A binder for this site has to solve a mixed chemical problem: covering patches of hydrophobic and aromatic surface while accommodating the acidic side chains, polar groups and exposed backbone between them. The target was a phospholipase/carboxylesterase/thioesterase domain-containing protein from a Chloroflexota bacterium. Every structure and binding outcome described here came from a prediction model, and none was measured.

Target sequence: MQTTEHFENHLPYILSTPDHIDPKKNYDLIILLHGYGASMHDLAGLAPAINSEDYIYLFINAPIELNIGYGQTGYAWVPVGDSSEIEKTSEMINSTINDYLDKCELQISKRYIGGFSQGGMMTIHVGLSSKINFSGAIVLSSRMYPEHEIKFSVNNPDNTKIFMVHGIQDSVLPVEDGRNTKNHLIQLGFDLEYHEYNMAHEITLEVIEDLKNWLIHSCKSS

Starting minibinder, 66 residues: MKIYAQLYEEDGMRYFEIRTEDGEISLFILAPSAFLVIRYLEEKGFDPEKIKEVVTNPNAVIEMET

The starting design spanned three parts of the target: a helix carrying Asp42, Gly45 and Leu46, a strand-and-loop segment carrying Ile68, Tyr70 and Gln72, and the stretch from Ala200 to Leu205. Each mutant was made from, and compared with, the best design so far, which I call the reference.

The first substitution was Met13 to Phe, in the binder's second strand, where methionine lay against the target's Gly45 and Leu46. The model estimated that it diminished binding. The ring kept Gly45 and reached Pro48 and Ala49 but left Leu46, while the binder's Leu30 shifted toward Leu46 and away from Thr204 and Leu205. A rigid ring probably fitted this helix surface less well than a flexible chain.

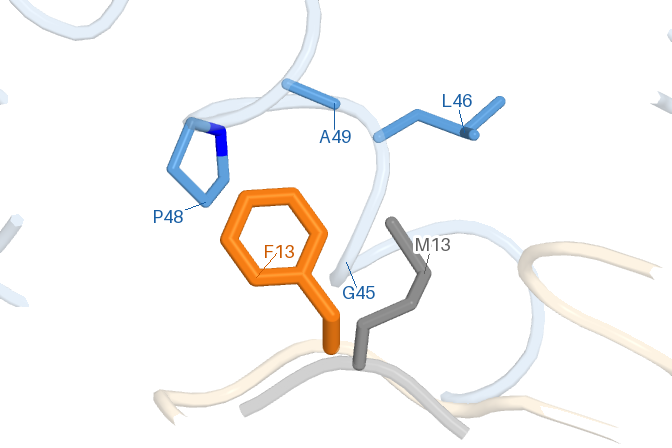
Met13 to Phe beside target Gly45, Leu46, Pro48 and Ala49, with the old side chain gray, the new one orange and target residues blue. These views use one predicted model apiece and draw its polar contacts as dashes; the text follows the consensus of the predictions, so the two can differ.

Leu30 to Ala shortened a binder loop residue that rested on the target's Ile203, Thr204 and Leu205 and made a backbone hydrogen bond with Ile203. The complex was predicted to be less tight than the reference, and the model could not place the binder reliably. Alanine can make the same backbone bond, so the missing hydrophobic bulk was the likely cause.

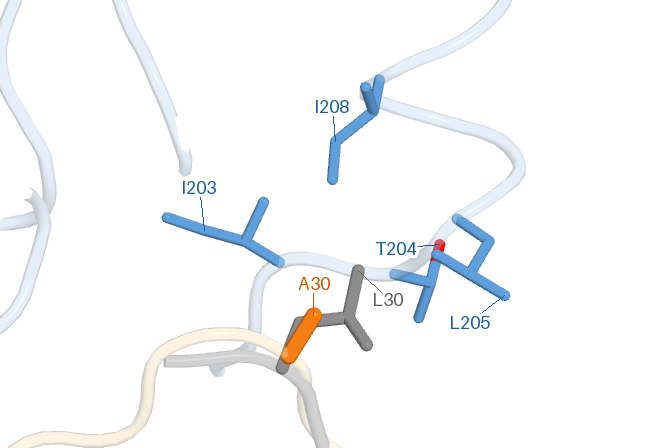
Leu30 to Ala, with target Ile203, Thr204, Leu205 and Ile208.

Ser33 to Trp enlarged the loop residue just before the binder's first helix, which sat against the target's Ala38. This mutant was expected to bind far less readily. No dependable binding arrangement emerged, and I suspect there was no room for an indole so close to the target's backbone.

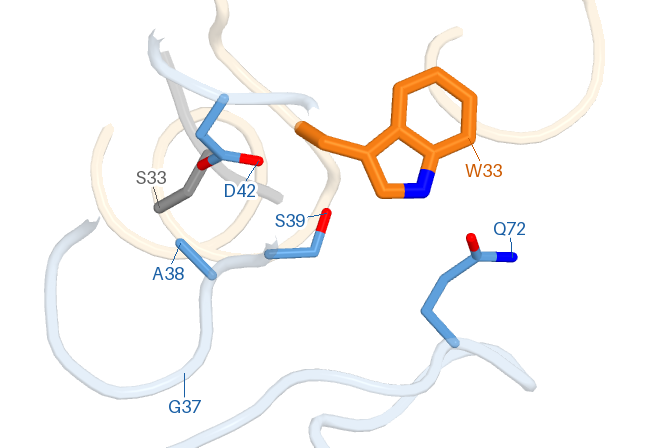
Ser33 to Trp, with target Gly37, Ala38, Ser39, Asp42 and Gln72.

In the binder's first helix, Tyr40 to Ile replaced a residue that touched the target's Ala200 and hydrogen-bonded to the backbone of His201. Our model estimated that this weakened binding. Isoleucine found no lasting contact, presumably lacking both the reach and the hydroxyl. Elsewhere, the binder's Pro48 came away from the target's Tyr70.

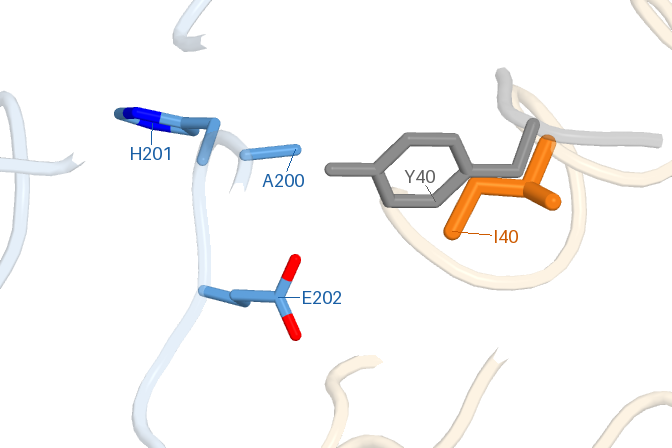
Tyr40 to Ile, with target Ala200, His201 and Glu202.

Glu43 to Ala, a turn further along, removed a side chain that only grazed the target's Ser171. The computed complex was less tight than the reference. Alanine made no consistent contact, and the binder's Arg39 lost the target's Val172. Glutamate may have helped position that arginine, since residues one helical turn apart can pair their charges.

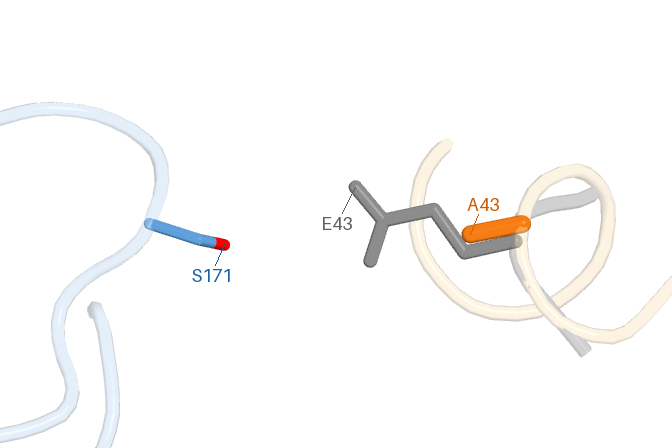
Glu43 to Ala, with target Ser171.

Ile38 to Glu put a charge in the same helix, where isoleucine leaned on the target's Tyr70. The binder was now predicted to engage far less readily, and its placement became uncertain. Burying a carboxylate against an aromatic surface costs hydration with little in return, which probably accounted for the loss.

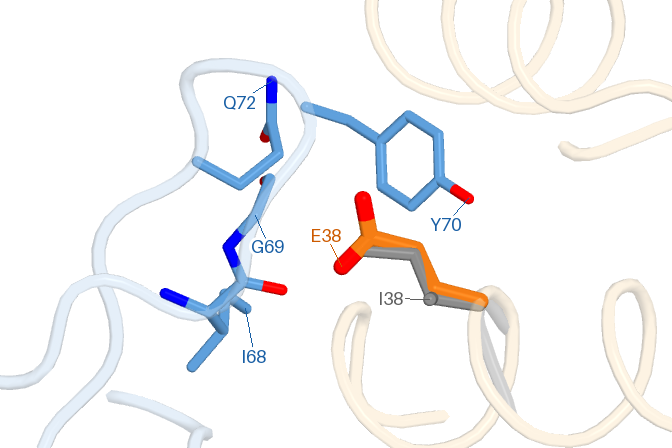
Ile38 to Glu, laid onto the earlier design's pose, with target Ile68, Gly69, Tyr70 and Gln72.

Leu27 to Pro altered a binder loop residue that just brushed the target's Glu202. The model estimated that it boosted binding, and this mutant became the reference. Proline was equally peripheral, but the binder's Tyr40 exchanged its hydrogen bond to the His201 backbone for one to Glu202. Proline restricts backbone rotation, so it may have held the loop in a suitable shape.

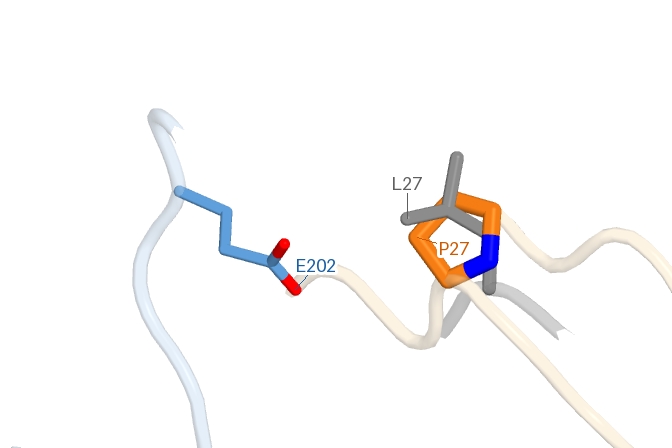
Leu27 to Pro, with target Glu202.

Thr56 to Ser removed a methyl group in the binder's second helix, at the fringe of the target's Tyr70 and Gln72. The complex was modelled as less tight than the Pro27 reference. Serine retained only a faint contact with Gln72, although the binder's Leu36 picked up the target's Phe116. The methyl may have helped seat this edge of the interface.

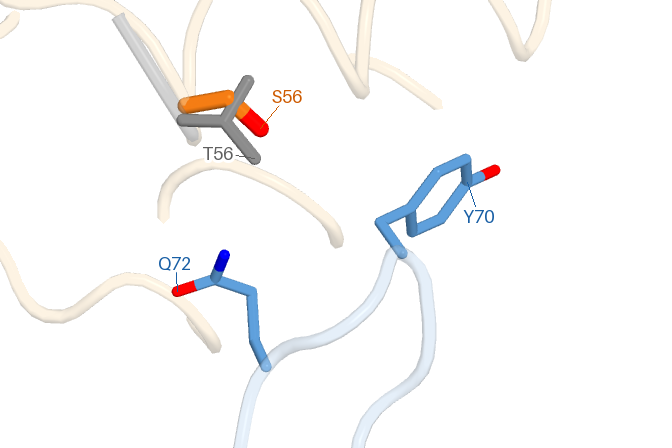
Thr56 to Ser, with target Tyr70 and Gln72.

Lys52 to Leu, in the same helix, replaced a lysine that in this reference only skimmed the target's Tyr70. The mutant was expected to bind less readily. Leucine actually lay more fully against the ring, so the contacts did not explain the result.

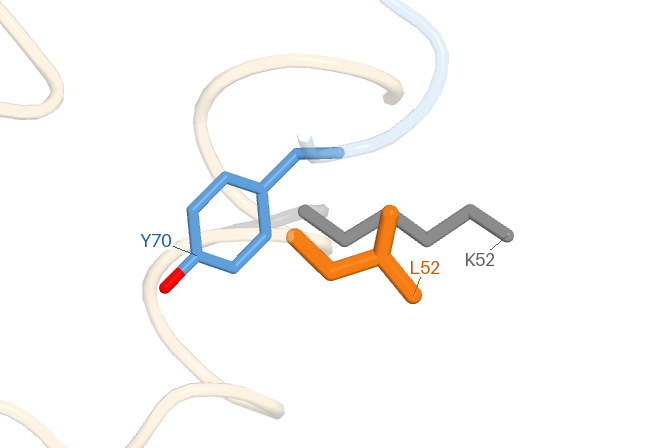
Lys52 to Leu, with target Tyr70.

Ala31 to Arg changed a binder loop residue tucked against the target's Leu43 and Leu46. Our model estimated a large loss of binding and offered no trustworthy structure for the complex. A long, charged side chain was probably too bulky and too polar for a hydrophobic spot that had accommodated a methyl.

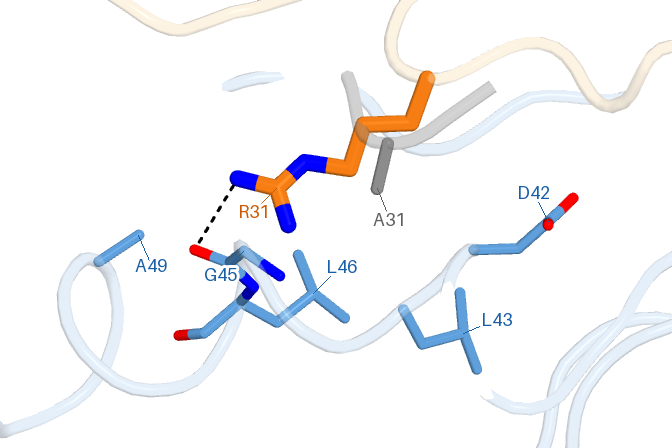
Ala31 to Arg, with target Asp42, Leu43, Gly45, Leu46 and Ala49.

Ala34 to Lys lengthened a residue at the start of the binder's first helix that lightly touched the target's Asp42, Ile68 and Gln72. The predicted complex was tighter than the reference, so Lys34 was carried forward with Pro27. Lysine lay along Gln72 and hydrogen-bonded to it, and the binder's Leu36 gained the target's Phe116 and His201. On the binder's side, Ser33 lost Asp42, Tyr40 lost its bond to Glu202, and Pro48 left Tyr70. Reaching the glutamine amide with a flexible donor plausibly helped outweigh those losses.

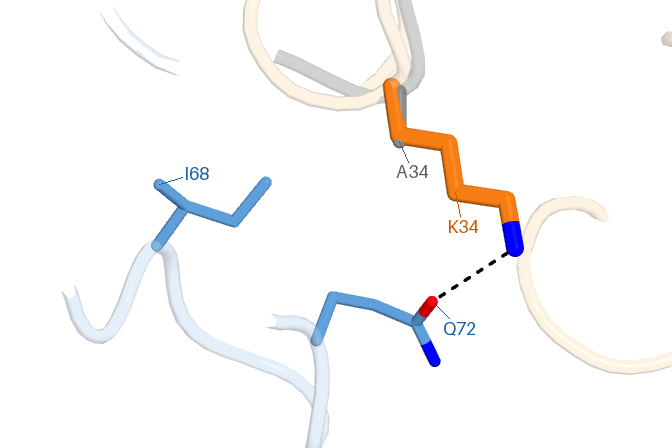
Ala34 to Lys, with target Ile68 and Gln72.

Met13 to Leu returned to the binder position facing the target's Gly45 and Leu46. This mutant was predicted to bind less readily. Leucine held only Gly45, though the binder's Ser33 regained the target's Asp42. Both replacements for methionine had lost Leu46, suggesting that its unbranched chain mattered more than hydrophobicity alone.

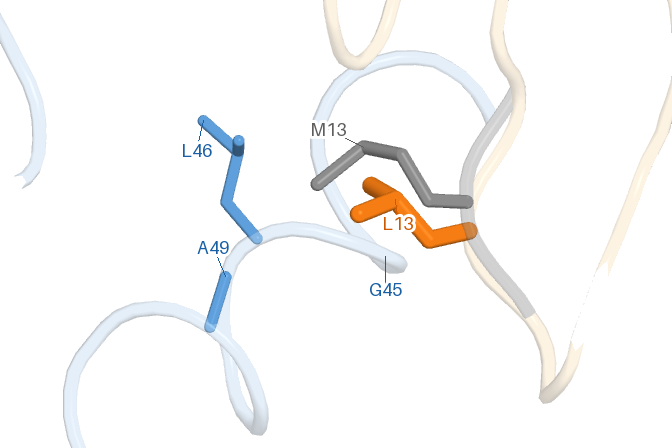
Met13 to Leu, with target Gly45, Leu46 and Ala49.

Thr56 to Ser was then tried with Lys34 present, the threonine still at the margin of the target's Tyr70 and Gln72. This time the model estimated that binding was greatly diminished. Serine formed a hydrogen bond to Gln72, but the binder's Ala31 lost the target's Leu43 and Leu46. In both backgrounds serine had given up the light touch on Tyr70, and here the binder may also have shifted at a cost the new bond could not repay.

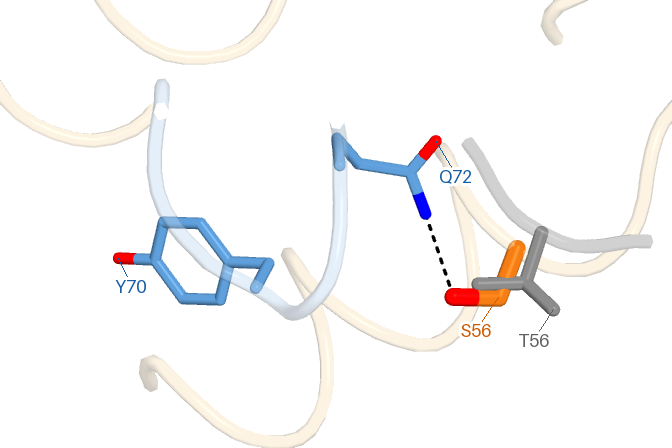
Thr56 to Ser in the Lys34 background, with target Tyr70 and Gln72.

Gly12 to Ser added a side chain to a binder loop that scarcely met the target's Gly45. The computed complex was less tight than the reference. Serine's contact was just as marginal, so the interface offered no explanation, though the loop may have needed backbone angles that favor glycine.

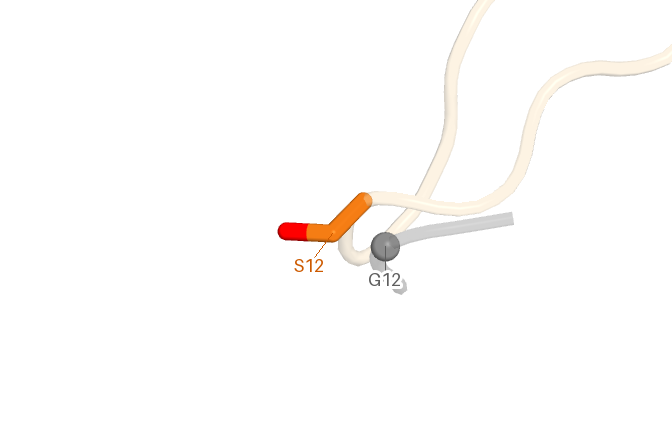
Gly12 to Ser, with no target residue near enough to be drawn.

Ile29 to Gly removed a binder loop side chain that rested on the target's Glu202. The binder was now expected to engage more readily, and Gly29 joined Pro27 and Lys34 in the reference. Glycine only brushed Glu202 and Ile203. The binder's Glu42 settled against the target's Tyr70, while Ala31 lost the target's Leu43. Taking a hydrophobic group away from a carboxylate may have helped, as may the added backbone freedom beside Leu30.

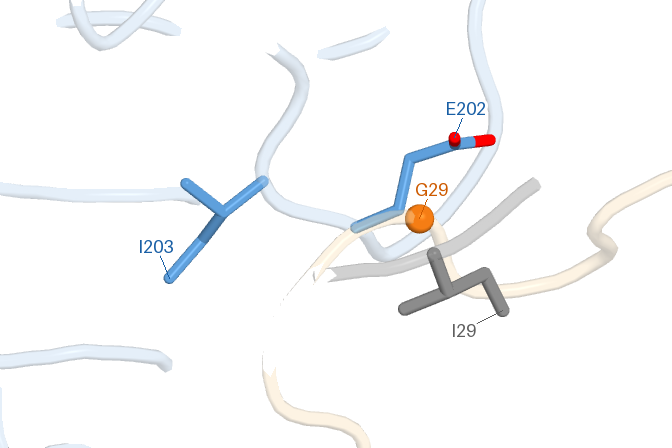
Ile29 to Gly, with target Glu202 and Ile203.

Lys52 to Glu reversed the charge of a binder residue that by now lay against the target's Tyr70. Our model estimated essentially no change in binding, and lysine stayed. Glutamate kept the contact, so the sign of the charge apparently mattered little. Given the earlier leucine result, the position may prefer a flexible chain with a polar tip.

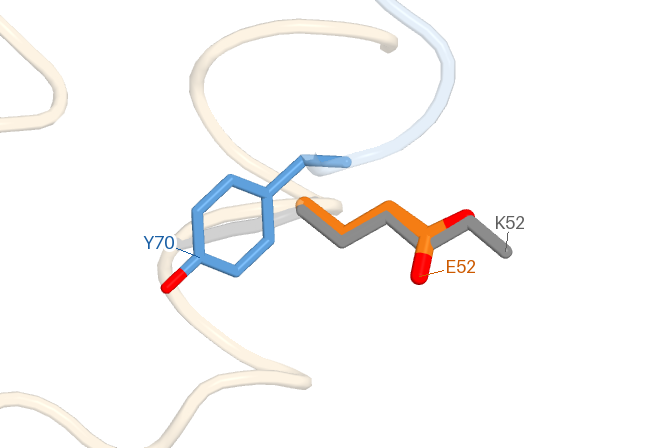
Lys52 to Glu, with target Tyr70.

Phe35 to Leu altered a residue in the binder's first helix that nestled against the target's Tyr36, Gly37 and Ile68. The complex was predicted to be about as tight as the reference, which was retained. Leucine met the same residues, suggesting that hydrophobic filling sufficed without an aromatic ring.

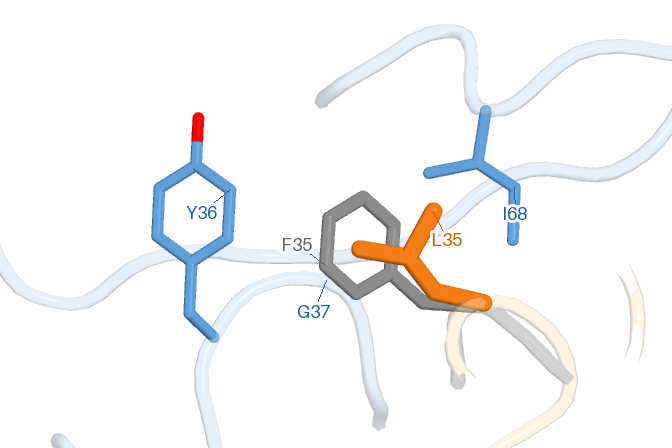
Phe35 to Leu, with target Tyr36, Gly37 and Ile68.

Next door in the binder, Leu36 to Tyr enlarged a side chain resting on the target's His201. The mutant was expected to bind less readily. Tyrosine kept His201 and reached Val172, but the binder's Ser33 lost the target's Ala38. The larger ring may have levered the neighboring loop away.

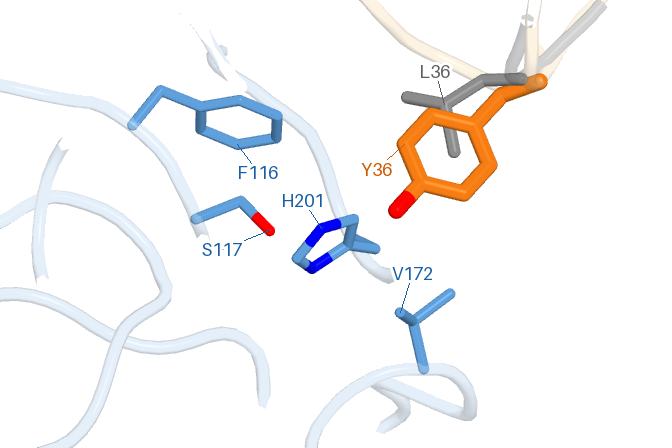
Leu36 to Tyr, with target Phe116, Ser117, Val172 and His201.

The best design overall combined Leu27 to Pro, Ile29 to Gly and Ala34 to Lys. It was predicted to bind far better than the start, with a confidently modelled interface.

Final sequence: MKIYAQLYEEDGMRYFEIRTEDGEISPFGLAPSKFLVIRYLEEKGFDPEKIKEVVTNPNAVIEMET

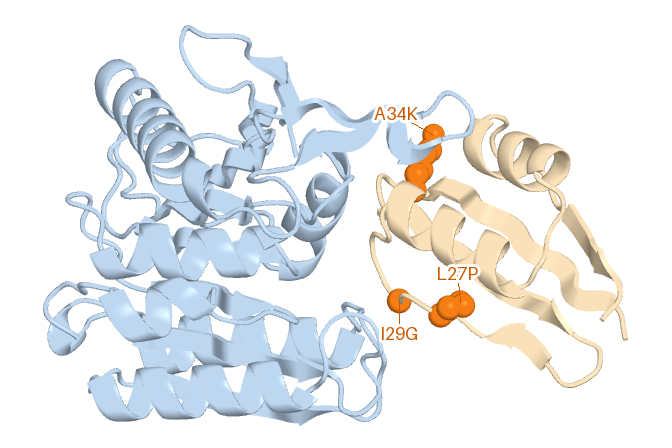
The whole final complex, with the target pale blue, the binder pale orange and side chains that differ from the start as orange spheres.

For this target, the predictions favored well-fitted hydrophobic contacts with polar partners around them. At the target's Gly45 and Leu46 they preferred the binder's flexible Met13, beside an Arg14 salt bridge to Asp42 that was never varied. The Ile203 to Leu205 stretch called for Leu30, with its bulk and backbone hydrogen bond, preceded by Pro27 and Gly29. The target's Tyr70 was best met by hydrophobic Ile38, surrounded by the binder's Glu42, Ile51 and either lysine or glutamate at 52, while Gln72 suited the long donor Lys34, with Val55 alongside. Binder position 35 accepted phenylalanine or leucine, and leucine was preferred over tyrosine at 36, against His201.

The predictions argued most strongly against bulky residues at binder positions 31 and 33, an acid at 38 and serine at 56. They also favored leaving Gly12, Tyr40 and Glu43 in place, even though none was a firm contact in the final complex.